Side-chain replacements in a nanobody against RsmD

The starting design was a nanobody (VHH) modelled against the bacterial 16S rRNA (guanine(966)-N(2))-methyltransferase RsmD, lying across a surface of strands, helices and loops.

Target sequence: MRIISGKYKGRKLTFTTNKQFRPTQDRIKESMFNIINSYCDGALVLDAFAGSGSLGLEALSRGAKHVVFIDKCVDYIKENISWIEEKEAVSFLKTSAISYLKKTDLKFDLIFLDPPWEQPDLFDLTLKAIFDFDILNSNGVIVCEHKKKMIEFDTYNCIKQVTYGQKMISLIKGNQ

Starting nanobody: EVQLVESGGGLVQAGGSLRLSCVASGITSRRTLNAWYRQPPGNERDWVATIVGEFASYADSVKGRFTVSRDNAKNTLYLQMNSLEPEDTATYYCWDVIRRIWGQGTLVTVSS

Computed backbone of the complex, before any changes:
């Protein structure tokens, strides 16, 4: 797993090899960022289920202003940010996404929502919390990585969906 | 223009306590002061603590001794420093995440 483009292109990321950790494959990440690249420059980014930090670090490499990494285990993120030139451009917090969303006073331009597969309820709960607590900036986007048969997004403004085998990437904006 | 002003530094004996403050001019609706850094003499600036919302994280070297907090009504970021050690001697800076600016710094000297 590596940074694909931008300031840190080619940096390899340390990650767990156990099956419960399923980072976005490089090919899916490349396609995702081709779609969302214009949201990265100058963005305040939330990586709500950070894992290794692959998605948040890619956004940082492509010009994001600041990335907040949230995970219950931050060991890999600590290692993977140790080489960042602007250390003030990243924050990491060992907490749950929902707990963070309830208490944060920041709003985000780009939110990655990639909860663990073994906890399917987390996707819906976190997505609802983002809107309930007004976490998304007016022109911001939520980038959801989820299983293909996942939910109908009738109550959300889903502006784009792309399928990769059994996975989908969905882009959700706020209602205007 | 926005300026950040740190205060509360000074000379303190090892084991003592200090409370640093950082006040930002021009901040109105967003609480964007979020971090403390320090620069020991002759060294690079190091991360000390970050607060995002109500959640705080700390460098391992200060964990358990330092507490970051924020008073949103006063646009003020605080760093409570307890059990100070000579290794904590540094110029302390606050950081505004949205404006990406540093304060001027406040010197903390911890004598043995």
């Amino acid at each position: 797993m590596r940074i694909i483009s931008g300031k840190y292109k080619g940096r390899k990321l340390t990650f767990t090899t156990n099956k419960q950790f399923r980072p976005t494959q490089d090919r899916i990440k490349e396609s995702m960022f081709n779609i969302i690249n214009s949201y990265c420059d100058g963005a305040l980014v939330l990586d709500a289920f950070a894992g290794s930090g692959s998605l948040g670090l890619e956004a940082l490499s492509r010009g994001a202003k600041h990335v907040v990494f949230i995970d219950k285990c931050v060991d890999y993120i600590k290692e993977n940010i140790s080489w960042i030139e602007e250390k003030e451009a990243v924050s990491f917090l060992k907490t749950s996404a929902i707990s963070y969303l309830k208490k944060t006073d920041l709003k985000f331009d780009l939110i990655f929502l990639d909860p663990p597969w073994e906890q399917p309820d987390l996707f819906d709960l976190t997505l609802k919390a983002i809107f309930d607590f007004d976490i998304l900036n007016s022109n911001g986007v939520i980038v959801c990585e989820h299983k293909k048969k996942m939910i109908e997004f009738d109550t959300y403004n889903c502006i784009k969906q792309v399928t990769y085998g059994q996975k989908m990437i969905s882009l959700i904006k706020g209602n205007q | 223009e926005v300026q950040l002003v740190e205060s509360g530094g000074g000379l303190v004996q090892a084991g003592g306590s200090l409370r640093l403050s950082c006040v930002a001019s021009g901040i109105t609706s967003r609480r964007t002061l979020n971090a403390w850094y320090r620069q020991p003499p002759g060294n690079e600036r190091d991360w000390v603590a970050t607060i995002v919302g109500e959640f705080a994280s700390y460098a391992d070297s200060v964990k358990g001794r330092f507490t970051v907090s924020r008073d949103n009504a006063k646009n003020t970021l605080y760093l409570q420093m307890n059990s100070l050690e000579p290794e904590d001697t540094a110029t302390y800076y606050c950081w505004d995440v949205i404006r990406r600016i540093w304060g001027q710094g406040t010197l903390v000297t911890v004598s043995s």

Numbering runs sequentially along each chain, without an antibody scheme. The nanobody's CDR1 met target Asp105, CDR2 covered target Leu93, Tyr100 and Lys103, and CDR3 reached target Lys65, His66 and Glu88. Framework residues also took part, with Trp47 against target Phe92, and Tyr37 and Trp102 against target Glu88.

All structures and binding outcomes here were computed, and none was measured. Each trial altered the nanobody and was compared with the baseline, the best design up to that point.

1. The replacements p.Val52Ile/p.Trp95Ala/p.Val97Tyr were predicted to destabilize the complex. Val52 had touched target Leu93, Tyr100 and Leu106, Val97 had met target His66, and Trp95 had lain against target Glu88, hydrogen-bonding to its backbone. The variant could not be placed reliably. Removing the indole ring may have mattered, but was not tested alone.

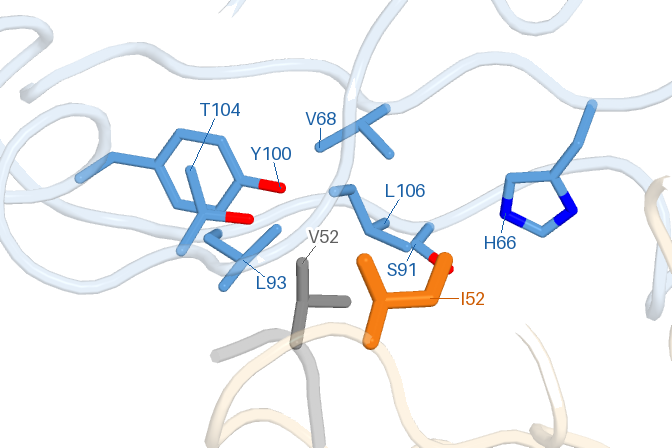
Replacement p.Val52Ile near target Leu93, Tyr100 and Leu106, with the old side chain gray, the new one orange and target residues blue. Throughout, dashed lines are the polar contacts of just the one model drawn; the description keeps to bonds found in a majority of the models.

2. With p.Leu33Phe in CDR1, predicted binding was essentially unchanged. Leucine had made no consistent contact, whereas the larger ring reached target His66, Val68, Ser91 and Leu106. Nanobody Arg31 and Lys63 also approached target Lys107 and Lys78, respectively, so repulsion may have offset the packing. The baseline stayed.

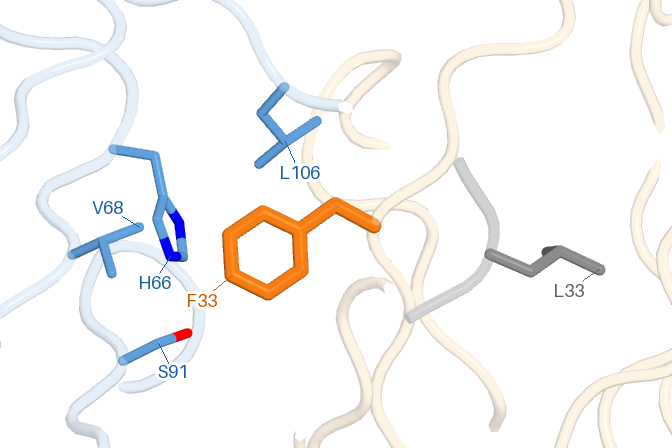
Replacement p.Leu33Phe beside target His66, Val68, Ser91 and Leu106, with the old nanobody overlaid on the new pose.

3. A nanobody carrying p.Glu54Ile in CDR2 was predicted to bind more weakly. Glutamate had formed a salt bridge with target Lys103. No dependable pose emerged, leaving the cause uncertain, although a branched hydrocarbon may sit poorly beside that lysine.

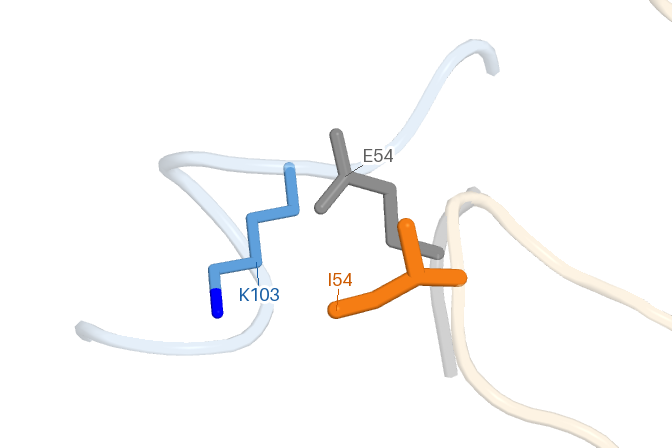
Replacement p.Glu54Ile beside target Lys103.

4. In CDR3, p.Arg100Lys was predicted to destabilize the complex. Arginine had rested on target Lys65, hydrogen-bonded to its backbone and paired with target Glu86. The variant's placement was uncertain. Since lysine retains the charge, arginine's broad, hydrogen-bonding guanidinium group probably mattered.

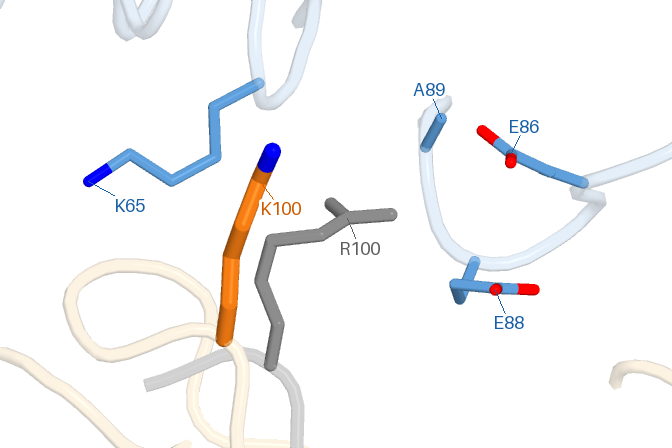
Replacement p.Arg100Lys near target Lys65 and Glu86.

5. The CDR3 replacement p.Val97Ile was predicted to stabilize the complex. Both side chains lay against target His66, on a strand. Isoleucine keeps valine's branching and adds a carbon, which may have filled the space better. This variant became the baseline.

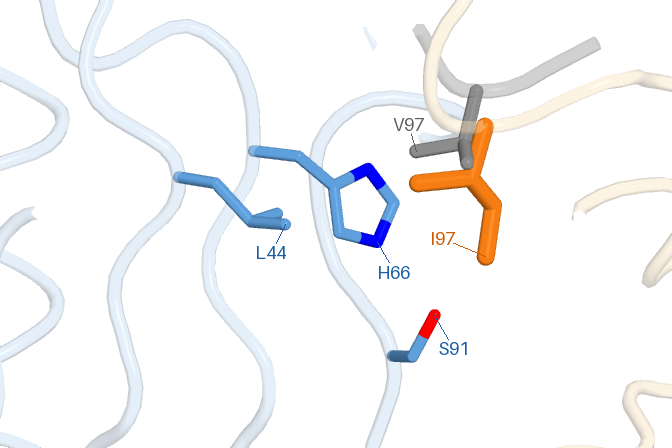
Replacement p.Val97Ile near target Leu44, His66 and Ser91.

6. For p.Arg30Asn/p.Ser57Val/p.Ile98Leu, the prediction was weaker binding. Asn30 lost arginine's marginal contacts with target Asp105 and Lys107. Val57 traded serine's hydrogen bond to the target Phe92 backbone for packing against target Leu93, and Leu98 no longer reached target Leu106. Salt bridges from nanobody Glu54 and Asp60 to target Lys103 and Lys78 also disappeared. No single cause could be separated.

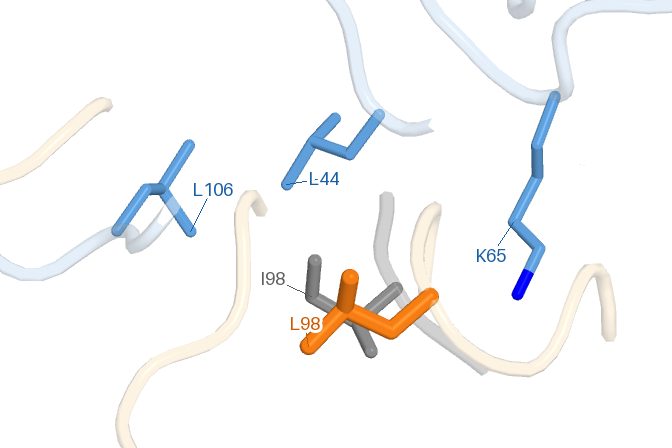
Replacement p.Ile98Leu near target Leu44, Lys65 and Leu106.

7. Together, p.Leu33Phe/p.Val52Glu/p.Ala56Thr were predicted to bind more tightly. Phe33 covered target Val68, Ser91 and Leu106. Glu52 retained packing against target Tyr100 and Leu106 while hydrogen-bonding to Tyr100 and Thr104, which valine's side chain cannot do. Thr56, like alanine, only grazed target Leu93. The new bonds plausibly helped, though their contribution was not isolated. All three replacements entered the baseline.

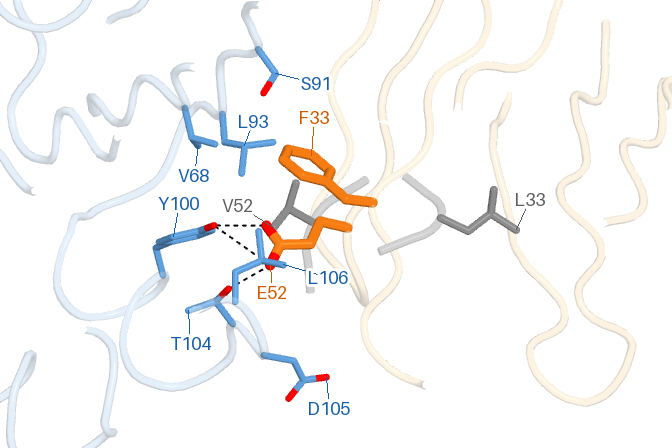
Replacements p.Leu33Phe/p.Val52Glu among target Val68, Ser91, Tyr100, Thr104 and Leu106.

8. The combination p.Phe33Leu/p.Thr56Ala/p.Ile98Leu was predicted to destabilize the complex. Leu33 kept target Leu106 but lost Val68 and Ser91, while Ala56 remained peripheral. Leu98 added contact with target Leu44, and nanobody Tyr37 gained a hydrogen bond to the target Glu88 backbone. Losing the ring may have outweighed these gains, although adding it alone had been neutral in trial 2.

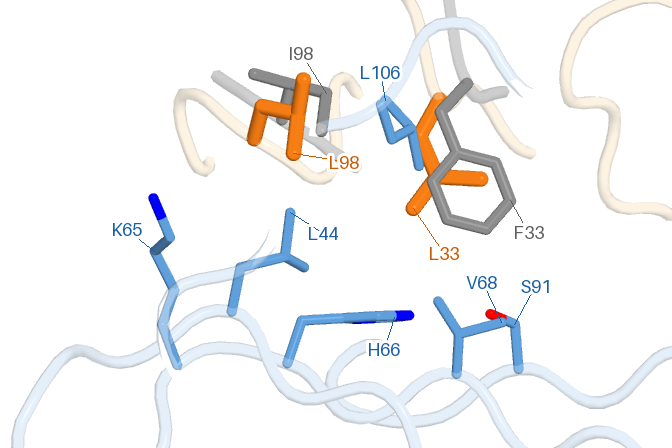
Replacements p.Phe33Leu/p.Ile98Leu near target Leu44, Val68, Ser91 and Leu106.

9. Much weaker binding was predicted for p.Arg100Ser. The short serine scarcely reached target Lys65 and lost arginine's hydrogen bond to its backbone, although the backbone of nanobody Ile98 now bonded to that lysine. Together with trial 4, this suggested that both arginine's reach and its head group mattered.

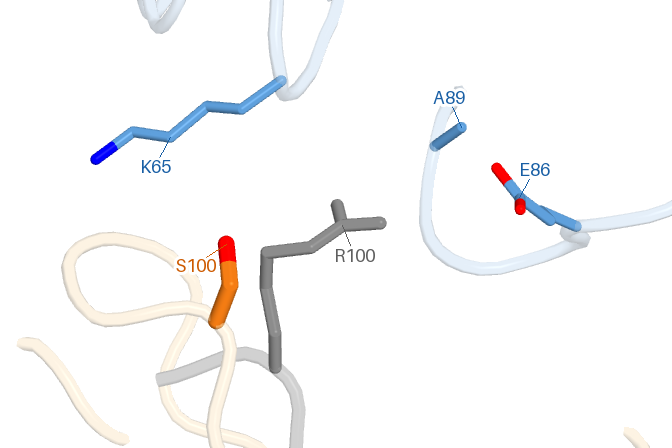
Replacement p.Arg100Ser near target Lys65 and Glu86.

10. The replacement p.Glu54Asp left predicted stability about the same. Aspartate, one carbon shorter, lost the salt bridge and only brushed target Lys103. The ion pair therefore appeared dispensable, and Glu54 remained in the baseline.

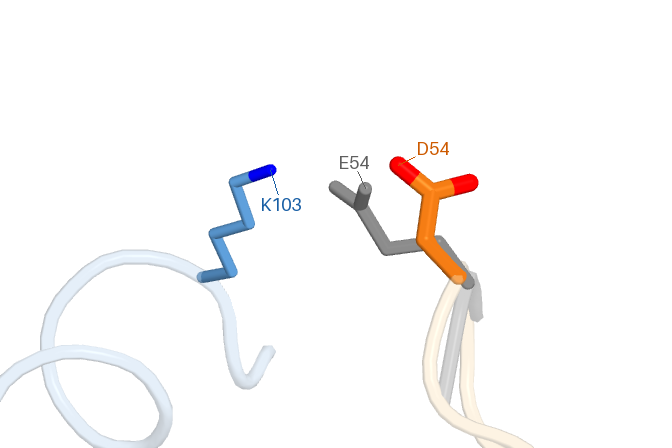
Replacement p.Glu54Asp beside target Lys103.

11. The CDR2 replacements p.Glu52Gln/p.Phe55Tyr/p.Ser57Pro were predicted to destabilize the complex greatly. Gln52 kept the hydrogen bond to target Tyr100 but lost that to Thr104. Tyr55 gained hydrogen bonds to target Ser99 and Tyr100 but left Leu93. Pro57 touched target Leu93 and lost the bond to the Phe92 backbone. Nanobody Trp47, Asp60 and Trp95 also lost interactions, suggesting that the disturbance spread beyond the loop.

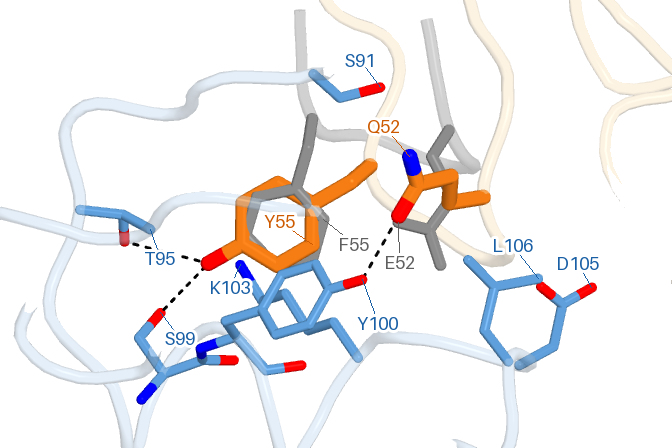
Replacements p.Glu52Gln/p.Phe55Tyr near target Ser99, Tyr100, Lys103 and Leu106.

12. No appreciable change in binding was predicted for p.Glu54Tyr, so the baseline stood. Tyrosine gave up the salt bridge and made only slight contact with target Lys103. As with aspartate, this was tolerated, so the lost bridge alone seemed unlikely to explain trial 3.

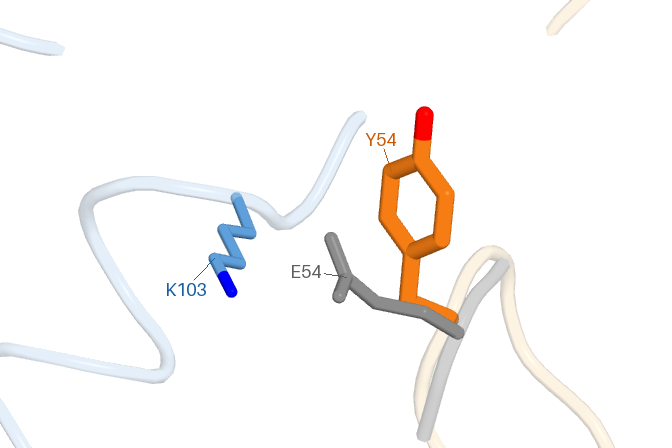
Replacement p.Glu54Tyr beside target Lys103.

13. The variant p.Glu54Tyr/p.Thr56Tyr/p.Ser57Met was predicted to bind more weakly. Tyr54 lay against target Lys103 with a hydrogen bond between their backbones, while Tyr56 found no lasting partner. Met57 exchanged the bond to target Phe92 for contact with Leu93. Because Tyr54 alone had been neutral, suspicion fell on positions 56 and 57.

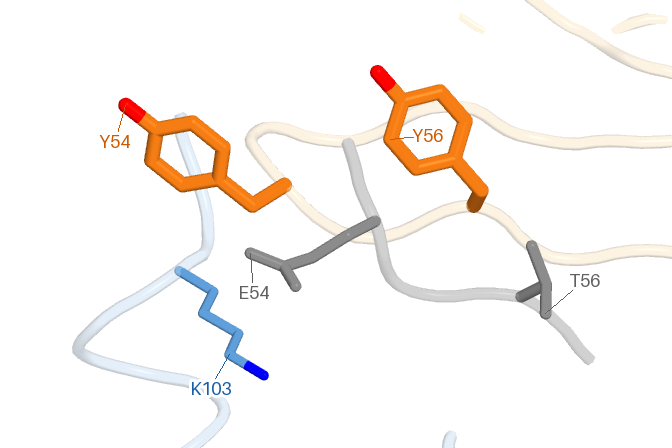
Replacements p.Glu54Tyr/p.Thr56Tyr near target Lys103.

14. With p.Phe33Lys/p.Glu52Arg/p.Phe55Leu, the complex was predicted to be far less stable, and no reliable pose was found. Positions 33 and 52, both previously against target Leu106, became positively charged. Position 55 lost the ring that had covered target Leu93, Thr95, Tyr100 and Lys103. Placing cations on this partly nonpolar, lysine-bordered surface may have been costly.

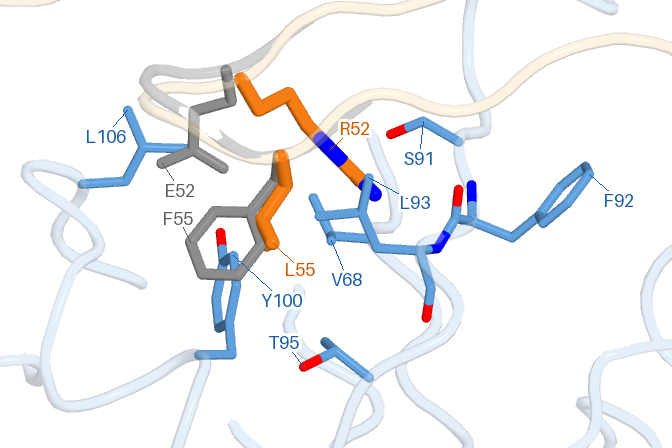
Replacements p.Glu52Arg/p.Phe55Leu near target Leu93, Tyr100 and Leu106, with the variant overlaid on the earlier pose.

15. The replacements p.Arg31Ser/p.Glu52Ser/p.Ile97Phe were predicted to bind far more weakly. Ser31 touched target Leu106 but lost arginine's bond to the Asp105 backbone. Ser52 lost the hydrogen bonds to target Tyr100 and Thr104. Phe97 spread beyond target His66 onto Leu44 and Leu106, while nanobody Phe33 lost target Val68 and Leu106, perhaps because the rings competed for space.

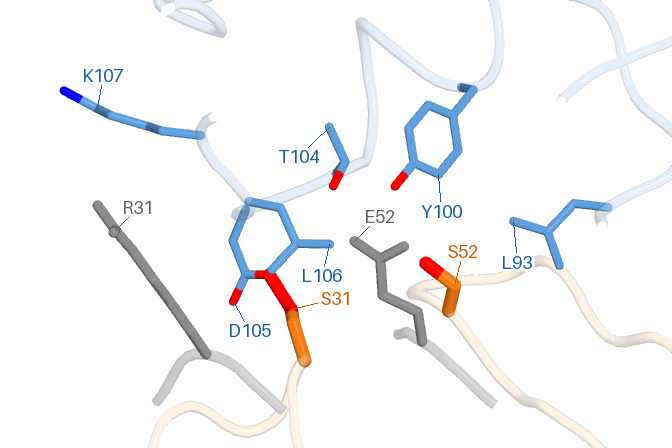
Replacements p.Arg31Ser/p.Glu52Ser near target Tyr100, Thr104, Asp105 and Leu106.

16. In CDR1, p.Arg31Ile had little predicted effect. Isoleucine made no regular contact, removing both the bond to target Asp105 and a positive charge near target Lys107. Nanobody Phe33 and Ile98 gained contact with target His66 and Leu44, respectively. Gains and losses may have balanced, and Arg31 was retained.

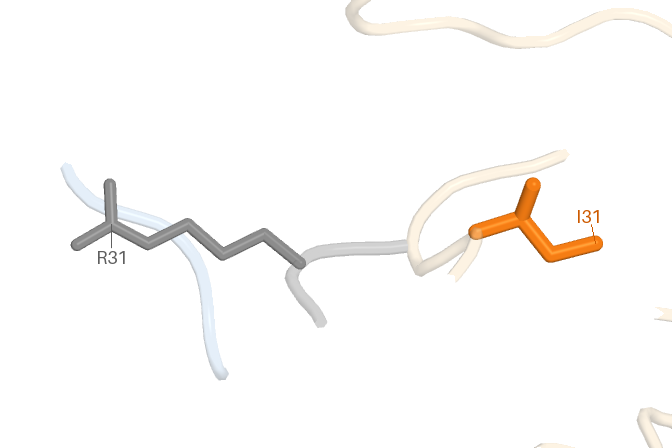
Replacement p.Arg31Ile, with the old nanobody overlaid on the new pose and no target residue near enough to draw.

17. In CDR3, p.Ile98Val was predicted to destabilize the complex. Isoleucine had sat against target Leu106, which the shorter valine hardly reached. Reduced hydrophobic packing was the likely cause.

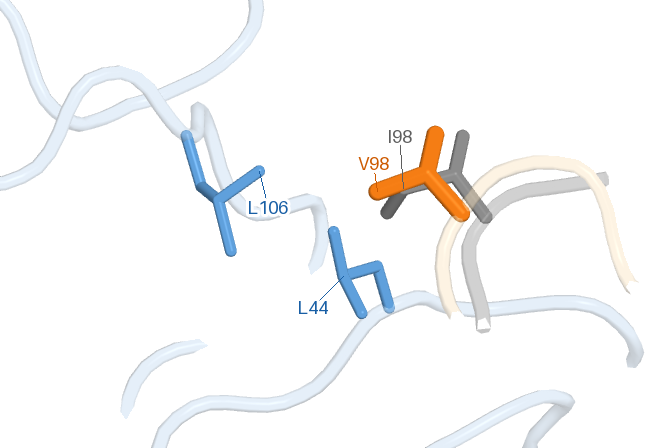
Replacement p.Ile98Val near target Leu44 and Leu106.

18. At the same position, p.Ile98Leu was predicted to stabilize the complex and became the baseline. Leucine preserved contact with target Leu106, and nanobody Phe33 gained target His66. Moving the side-chain branch outward may have let this nonpolar cluster settle better. The losses in trials 6 and 8 thus probably reflected the accompanying replacements or the different surroundings.

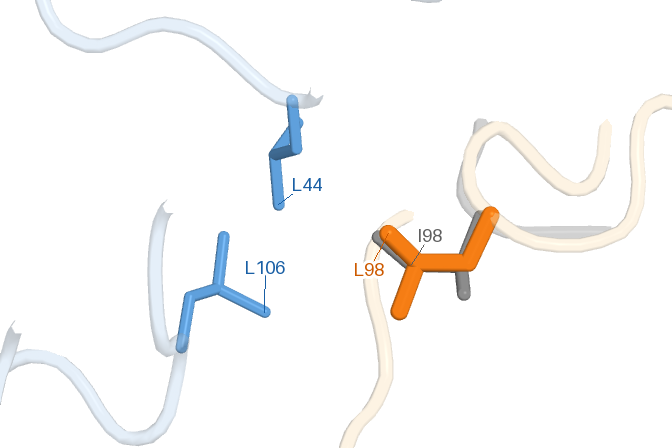
Replacement p.Ile98Leu near target Leu44 and Leu106.

The best design carried p.Leu33Phe/p.Val52Glu/p.Ala56Thr/p.Val97Ile/p.Ile98Leu. It had a confidently modelled interface and was predicted to bind much more tightly than the starting nanobody.

Final nanobody: EVQLVESGGGLVQAGGSLRLSCVASGITSRRTFNAWYRQPPGNERDWVATIEGEFTSYADSVKGRFTVSRDNAKNTLYLQMNSLEPEDTATYYCWDILRRIWGQGTLVTVSS

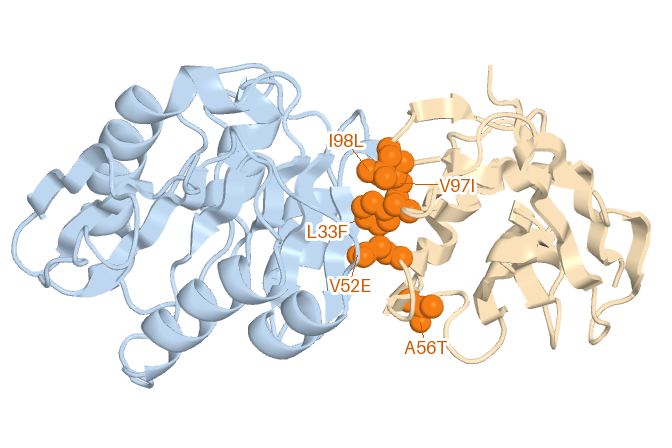
The final complex, with the target pale blue, the nanobody pale orange and side chains that differ from the start as orange spheres.

Overall, the predictions favored close nonpolar packing over target His66, Val68 and Leu106, supplied by nanobody Ile97, Leu98 and Phe33, the last helping only in combination, if at all. They also favored arginine at nanobody position 100, reaching target Lys65 and Glu86. Evidence from combined replacements supported nanobody Glu52 bonding to target Tyr100 and Thr104, Phe55 over target Leu93 and Tyr100, Ser57 at the target Phe92 backbone, and Trp95 against target Glu88. Nanobody position 31 tolerated isoleucine, and position 54 tolerated aspartate or tyrosine. The predictions argued against isoleucine at 54, valine at 98, and lysine or serine at 100, and less directly against positive charge at 33 and 52, aromatic bulk at 97 and loss of the hydrogen bond at 57.